# Designing a nanobody against a CHC2-type zinc finger protein

The target is a zinc finger CHC2-type domain-containing protein from Methylomonas.

Target sequence, possibly a single domain: MPKFPHAVNATDIKSQISPIIFYQSALHNVKFDRNGWNEAGLCPFHNDRKAGSFFVNLRSGAFNCFSCGAKGSDIIAFTQQRYNLSFVEALKKLQADWGLL

Starting nanobody, numbered sequentially along the chain: QVQLVESGGGSVQAGGSLRLSCAASGKTSSILAYGWFRQAPGKEREGVAALIVWNGVTYYADSVKGRFTVSLDNAKNTVYLQMNSLKPEDTALYYCAARVLLSIIPGGVRVKWYWGQGTQVTVSA

This is the structural model for those sequences.
């Protein structure tokens, strides 16, 4: 295991996790065809309905659902809302689940 | 599935420079990060520098910051370590490593580290 001295912080976590791979892992059966905003299938934040309302940004990690209003600026915000976690809990979860440096 | 071959090691006087190269082959599109590590005799292997492929962000050990630079030629699948202002304390066997995506799983990933054979760097006073 490589070791580098660093504290857990948002910048390091977002730098190490590609939004593309994050959303491929976090969402079911998604395909992406552009770098910025993509339609991302069923929204994980409200009742299963037809696709078309939930979008993710593969440059920033932002997300937005135009049906239920769930939104956030990055994958940390997504993780907080998806798992009902505090900011610090979300950072620790991402560090554990993604095998970060 | 990924092979890493280091080159560029050798002997230099303190204050000198060396450039290490690491050529990657195989499933190189699955490489998430490259790292340089070193091990001196009787010591544990330690991280020296790392580079995250998707956005180019780099990390350095405090002991080498400002003196060493990691870079990637993604078209050639070759990562470099430029080592300047070398000190005798930098003497070690230097390893290239790659963190490779094996699979995407719900909520995370499975990864594996692949390692080169190492290249010796010796810095004399």

All structures and binding effects here come from computation rather than measurement.

## 1. Position 113

Substituting W to Y at position 113, in the binder's CDR3, produces essentially unaltered predicted binding. Tryptophan packs against target P2 and L101. Tyrosine instead lies against target M1 and F4 and hydrogen-bonds to the backbone of target G99. The two sets of contacts appear to be of similar value, and the starting design remains the parent sequence.

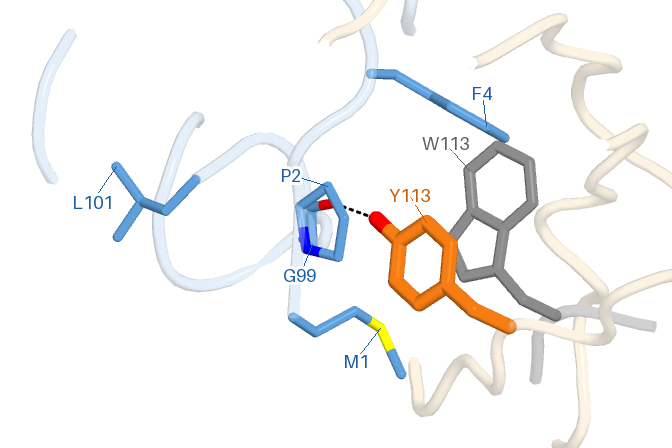
W to Y at position 113 near target M1, P2, F4, G99 and L101, with the old side chain gray, the new one orange and target residues blue. Throughout, dashed lines are the polar contacts of just the one model drawn; the text goes by what most predictions agree on, which may be fewer bonds.

## 2. Positions 111 and 113

Consider V to I at position 111 together with W to Y at position 113. Relative to the parent sequence, predicted affinity is raised. Binder V111 has no steady target contact, whereas the longer isoleucine just reaches target W98. Binder Y113 again meets target F4 and the G99 backbone, and binder A33 and F37 gain contact with target F4, although three hydrogen bonds disappear elsewhere.

Since tyrosine alone was neutral, isoleucine probably makes the difference, at least alongside Y113. Both substitutions enter the parent sequence.

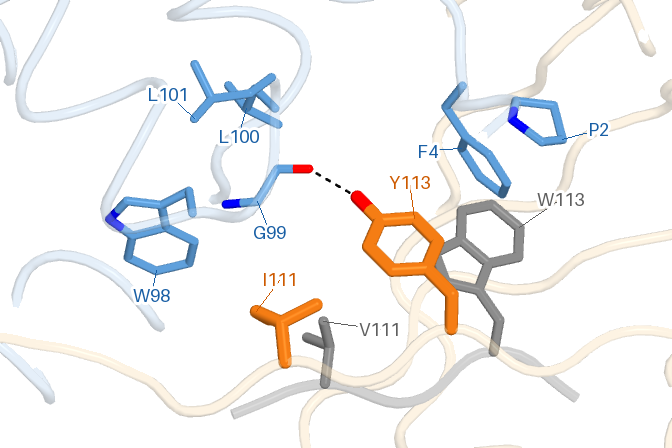
V to I at position 111 and W to Y at position 113, with target P2, F4, W98 and G99 to L101.

## 3. Position 59

With Y to L at position 59, in CDR2, the modelled association with the target seems to improve. Tyrosine rests on target D12 in the parent sequence, while leucine packs against target F4 and Q16. Binder G47 also gains a backbone-to-backbone hydrogen bond with target K3, and binder A61 meets target P5. In this setting, the smaller hydrophobic side chain may help the target's N-terminal loop settle against the nanobody. L59 is carried forward.

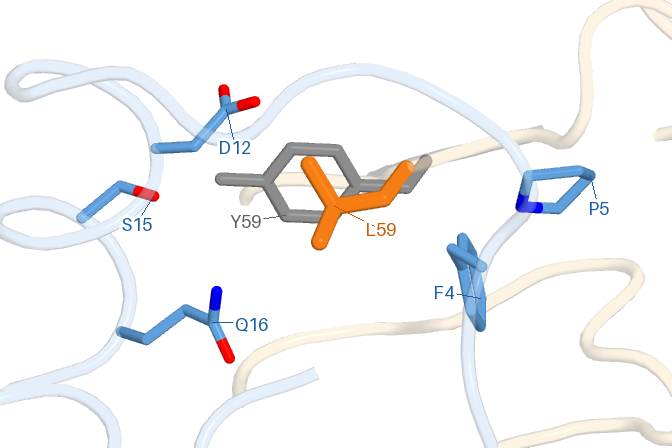
Y to L at position 59, with target F4, P5, D12, S15 and Q16.

## 4. Position 52

One change is made in CDR2: I to Y at position 52. The predicted outcome for binding is a steep decline. Both side chains contact target Q16, but the mutant loses the contacts of binder G47, L59 and A61 with target K3, F4 and P5, respectively. The larger ring plausibly disturbs the neighboring loop's fit. The parent sequence keeps I52.

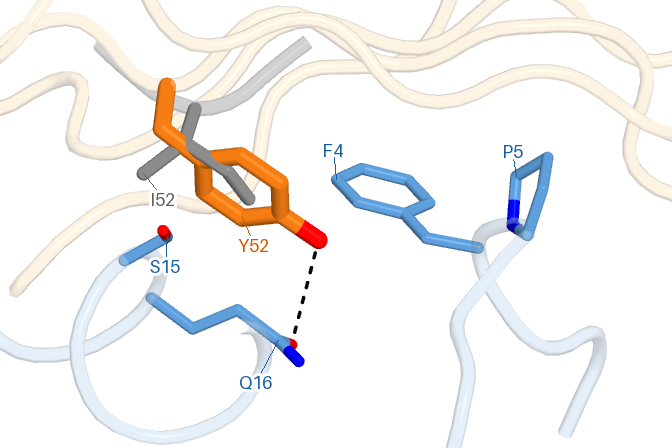
I to Y at position 52, with target F4, P5, S15 and Q16.

## 5. Positions 50 and 54

Swapping in A to L at position 50 and W to F at position 54, both in CDR2, is predicted to make the nanobody a stronger binder. Leucine, like alanine, contacts target F4, but offers its ring more nonpolar surface. Phenylalanine covers target S15, I17, S18 and P19 as tryptophan did, though it cannot keep the hydrogen bond to the S15 backbone. That bond is apparently dispensable. Neither substitution can be credited separately, and both join the parent sequence.

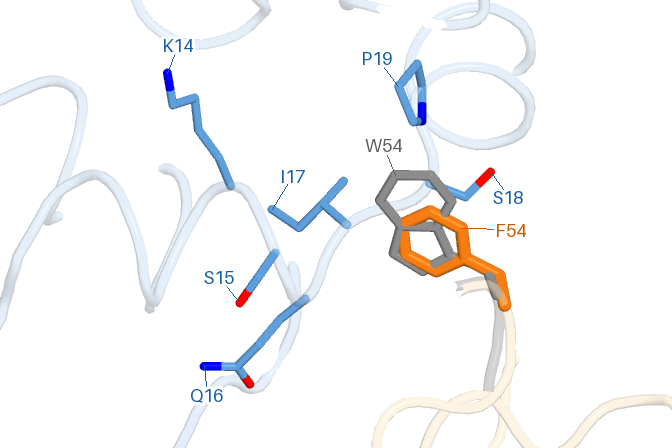
W to F at position 54, with target K14 through P19.

## 6. Positions 55 and 113

With N to V at position 55 and Y to H at position 113, predicted binding comes out much weaker than for the parent sequence. Binder N55, in CDR2, hydrogen-bonds to the backbone of target S15, which valine's nonpolar side chain cannot do. Histidine retains tyrosine's bond to target G99 but loses its packing against target M1 and L101. Either loss could matter, and the mutant is dropped.

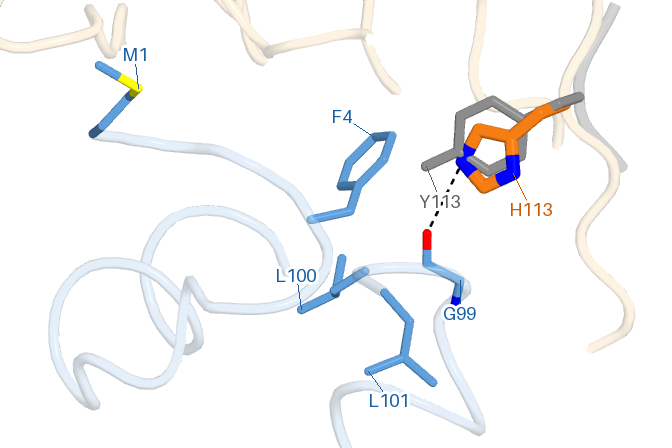
Y to H at position 113, with target M1, F4 and G99 to L101.

## 7. Positions 32 and 109

Pairing L to R at position 32 with V to I at position 109 produces far weaker predicted binding. Position 32, in CDR1, only grazes target I21 in either form, and position 109, in CDR3, stays against target W98. Elsewhere, binder R99 loses its bond to target G99, binder L101 leaves target I21, and binder I111 leaves target W98. Added bulk or charge may unsettle CDR3, but the direct contacts do not explain the result. Neither substitution is kept.

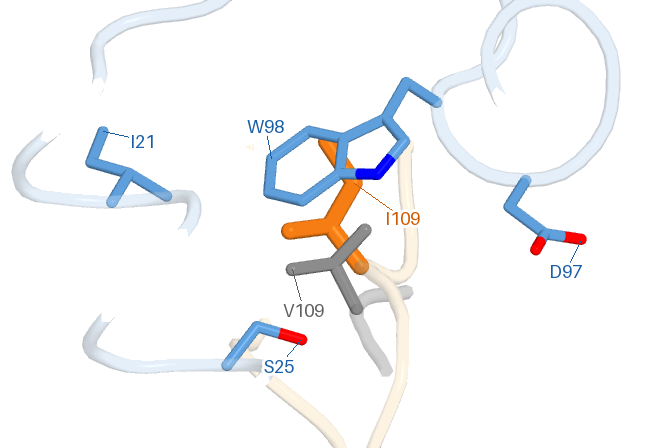
V to I at position 109, with target I21, S25, D97 and W98.

## 8. Positions 99 and 113

Consider R to K at position 99 and Y to V at position 113, both in CDR3. Computed affinity is sharply lowered relative to the parent sequence. Binder R99 hydrogen-bonds to target Q16 and the G99 backbone while packing on target L100. Lysine keeps the charge but lacks arginine's broad, multi-donor guanidinium group, and only brushes these residues. Valine makes no lasting contact in place of tyrosine. New bonds to target S25 apparently cannot compensate, and the parent sequence stands.

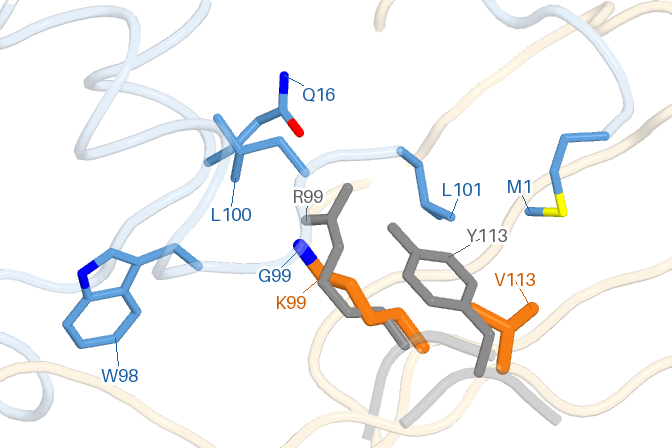
R to K at position 99 and Y to V at position 113, with target M1, Q16 and W98 to L101.

## 9. Positions 52 and 108

With I to K at position 52 and G to R at position 108, the predicted association seems to deteriorate severely. In the parent sequence, binder I52 packs on target Q16, and binder G108 in CDR3 lightly touches target S25. The mutant cannot be placed reliably on the target, so its contacts are unknown. Long, charged side chains may fit poorly at either site. Both substitutions are discarded.

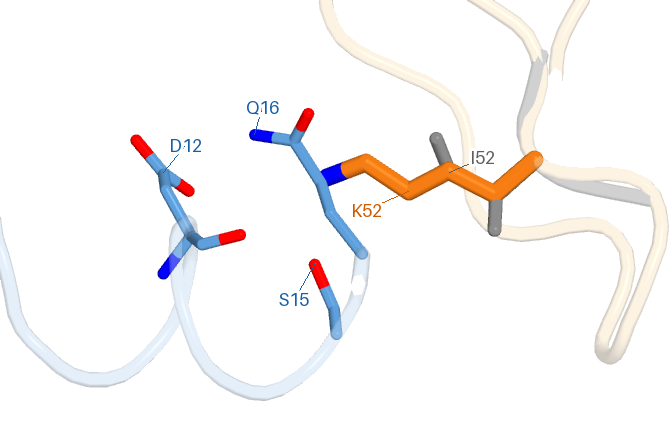
I to K at position 52, overlaid on the earlier design's pose, with target D12, S15 and Q16.

## 10. Position 99

The binder receives a single change: R to G at position 99. The computed outcome is a large decline in binding, with no dependable model of the complex. Glycine has no side chain to replace arginine's contacts with target Q16, G99 and L100, and may also loosen CDR3. Because this substitution stands alone, it is direct evidence that the prediction depends on binder R99, which is retained.

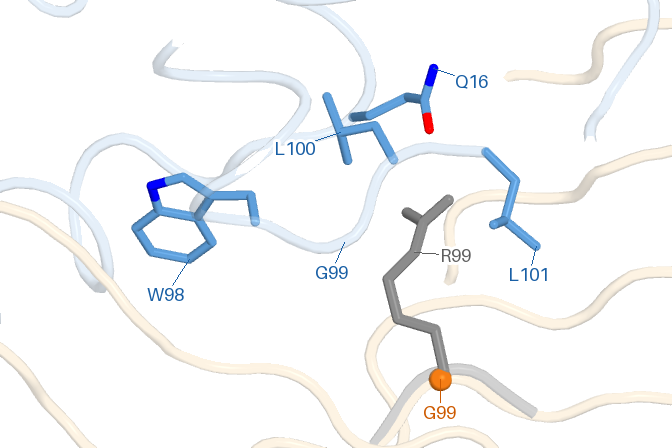
R to G at position 99, overlaid on the earlier design's pose, with target Q16 and W98 to L101.

## 11. Positions 59 and 105

Swapping in L to Y at position 59 and I to T at position 105 is expected to leave an about equally good binder. Tyrosine now contacts the same target residues as leucine: F4, D12 and Q16. Threonine, like isoleucine, only skims target S25 from CDR3. Leucine's earlier advantage may depend on its surroundings, or the two substitutions may offset each other. The parent sequence is unchanged.

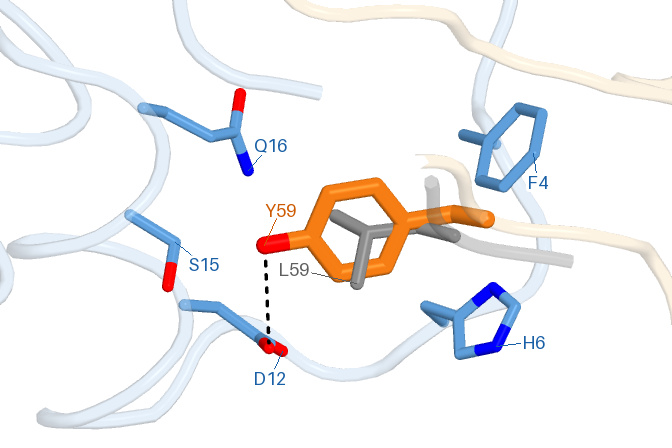
L to Y at position 59, with target F4, H6, D12, S15 and Q16.

## 12. Positions 59 and 99

With L to I at position 59 and R to Y at position 99, predicted binding comes out far weaker than for the parent sequence. No trustworthy pose emerges to reveal new contacts. Tyrosine probably cannot reproduce arginine's bonds to both target Q16 and G99, consistent with the other replacements at position 99. Isoleucine's different branching could also fit poorly against target F4. The mutant is set aside.

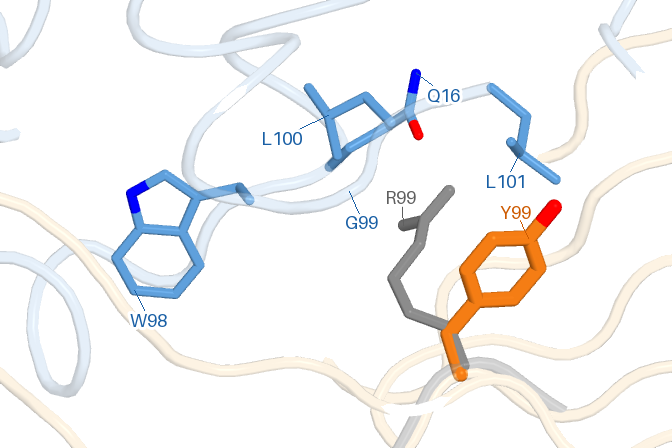
R to Y at position 99, overlaid on the earlier design's pose, with target Q16 and W98 to L101.

## 13. Positions 59 and 104

Combining L to Y at position 59 with I to L at position 104 produces little change in modelled binding. Tyrosine again preserves the contacts with target F4, D12 and Q16. In CDR3, binder I104 lies on the helical target residues I21, Q24 and S25, and leucine keeps the last two. A similarly sized hydrophobic side chain seems adequate here, but the parent sequence stays.

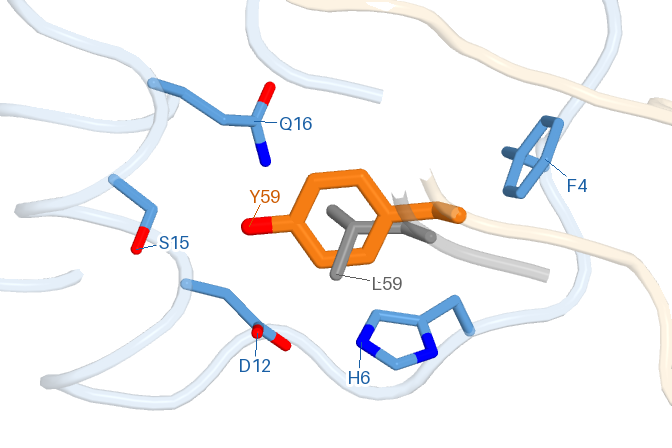
L to Y at position 59, beside target F4, H6, D12, S15 and Q16.

## 14. Positions 55 and 113

Consider N to D at position 55 with Y to R at position 113. Against the parent sequence, predicted affinity is greatly lowered. Aspartate lacks asparagine's amide donor and loses the bond to the target S15 backbone. Arginine still bonds to target G99 but gives up tyrosine's packing on target M1, G99 and L101. As with histidine, the hydrogen bond alone may be insufficient, although position 55 changes in both mutants. Neither substitution is adopted.

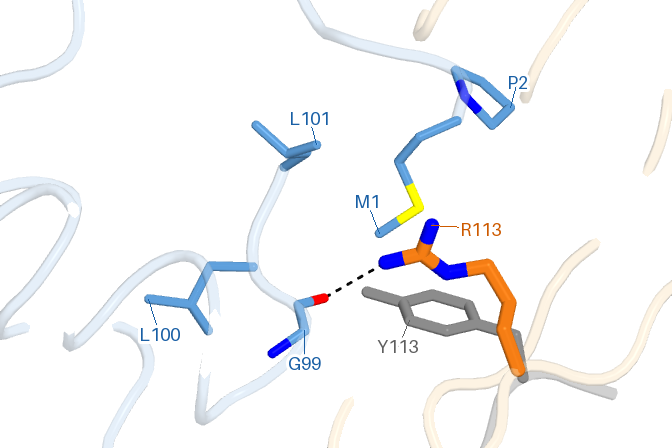
Y to R at position 113, with target M1, P2 and G99 to L101.

## 15. Positions 54 and 106

With F to L at position 54 and P to R at position 106, the computed association seems to deteriorate markedly. Phenylalanine spans target S15, I17, S18 and P19, whereas leucine holds only S18. In CDR3, proline scarcely contacts target S25, while arginine reaches target H28, packing against it and forming a hydrogen bond. Losing the broad aromatic face is a plausible cause of the decline. The parent sequence is retained.

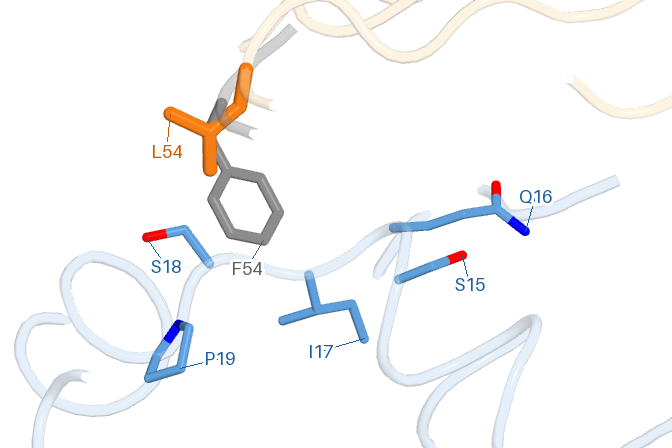
F to L at position 54, with target S15 through P19.

## 16. Positions 55 and 106

Two changes are made to the binder: N to D at position 55 and P to R at position 106. The predicted outcome is no appreciable change in binding. Aspartate again loses the bond to target S15, and arginine again engages target H28. Each may be nearly neutral, or they may cancel. Their tolerance here points toward binder R113 and L54 as the main liabilities in mutants 14 and 15, respectively. The parent sequence remains as it is.

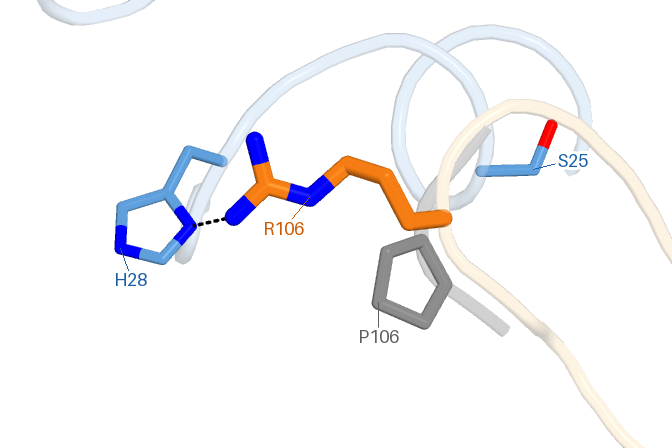
P to R at position 106, with target S25 and H28.

## 17. Positions 54 and 104

Swapping in F to S at position 54 and I to T at position 104 is predicted to leave a much weaker binder. Serine retains only a faint touch on target S18, and threonine keeps target S25 but loses I21 and Q24. Binder R99 also loses its bond to target G99. Both new side chains are smaller and more polar, so reduced packing at two patches probably explains the decline. The mutant is not carried forward.

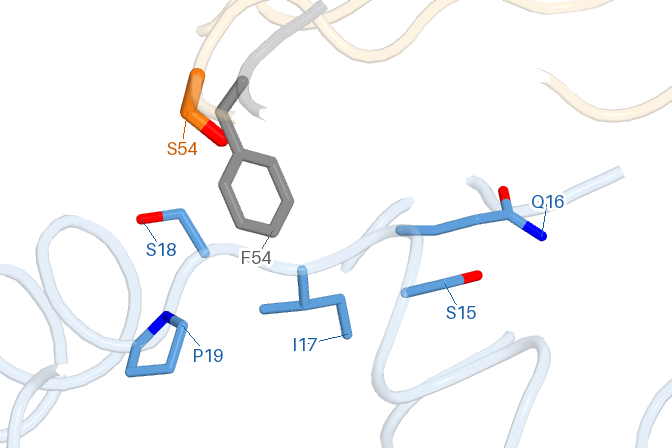
F to S at position 54, with target S15 through P19.

## 18. Positions 55 and 101

With N to D at position 55 and L to F at position 101, modelled binding comes out weaker than for the parent sequence. Aspartate once more lacks the bond to target S15. Binder F101, in CDR3, keeps leucine's contact with target I21 and adds W98. However, binder F54, L59 and I104 lose target P19, Q16 and I21, respectively. The ring may crowd the interface, though aspartate could share responsibility. Both substitutions are left behind.

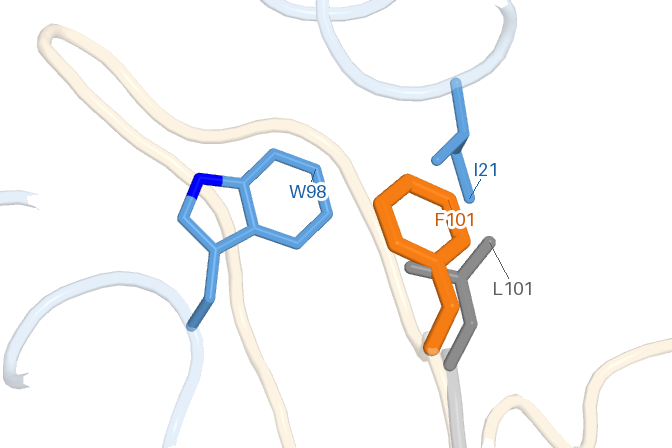
L to F at position 101, with target I21 and W98.

## 19. Positions 50 and 59

Making L to A at position 50 and L to Y at position 59 produces weaker predicted binding. Alanine still contacts target F4, but with less surface, while tyrosine keeps target D12 and Q16 and loses F4. Binder Y59 was tolerated in two mutants containing L50, which suggests that leucine at position 50 helps support packing around target F4. The parent sequence keeps both leucines.

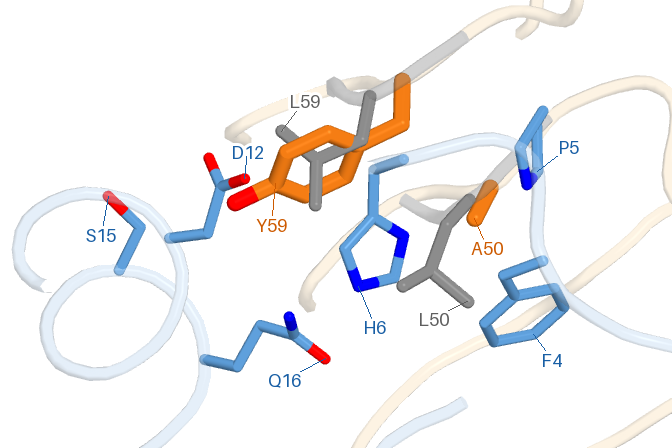
L to A at position 50 and L to Y at position 59, with target F4, P5, H6, D12, S15 and Q16.

## What the target wants from a binder

The best design is mutant 5, which carries L50, F54, L59, I111 and Y113. It is predicted to bind far better than the starting nanobody, with a confidently modelled interface.

Final sequence: QVQLVESGGGSVQAGGSLRLSCAASGKTSSILAYGWFRQAPGKEREGVALLIVFNGVTLYADSVKGRFTVSLDNAKNTVYLQMNSLKPEDTALYYCAARVLLSIIPGGVRIKYYWGQGTQVTVSA

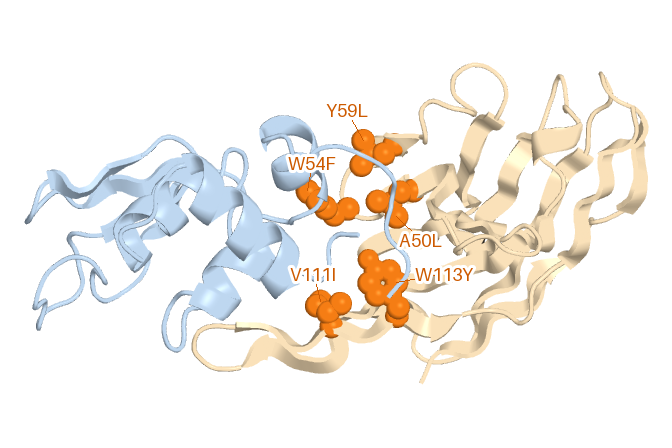
The final complex, with the target pale blue, the binder pale orange and side chains that differ from the start as orange spheres.

The predictions favor a binder that holds both ends of the target chain. At the N-terminal loop, binder L50 and L59 cover target F4, while framework residues F37, R45 and W115 meet target P2. At the C-terminal end, they favor arginine at binder position 99, linking target Q16 to the G99 backbone. Position 113 appears to need a large aromatic side chain, with tyrosine supplying both packing and a hydrogen bond.

Between these ends, the predictions favor an aromatic ring at binder position 54 over target S15 to P19, and isoleucine at position 52 against target Q16. Aliphatic side chains suit binder positions 101 and 104 near target I21, and positions 109 and 111 against target W98. Binder positions 55, 59, 105 and 106 tolerate some variation, at least in the pairs tested.

The predictions argue most directly against removing binder R99 or placing tyrosine at position 52. Paired substitutions also caution against shrinking positions 50 and 54, giving up the large ring at position 113, or enlarging position 101. A new contact offers little predicted benefit if the surrounding packing is lost.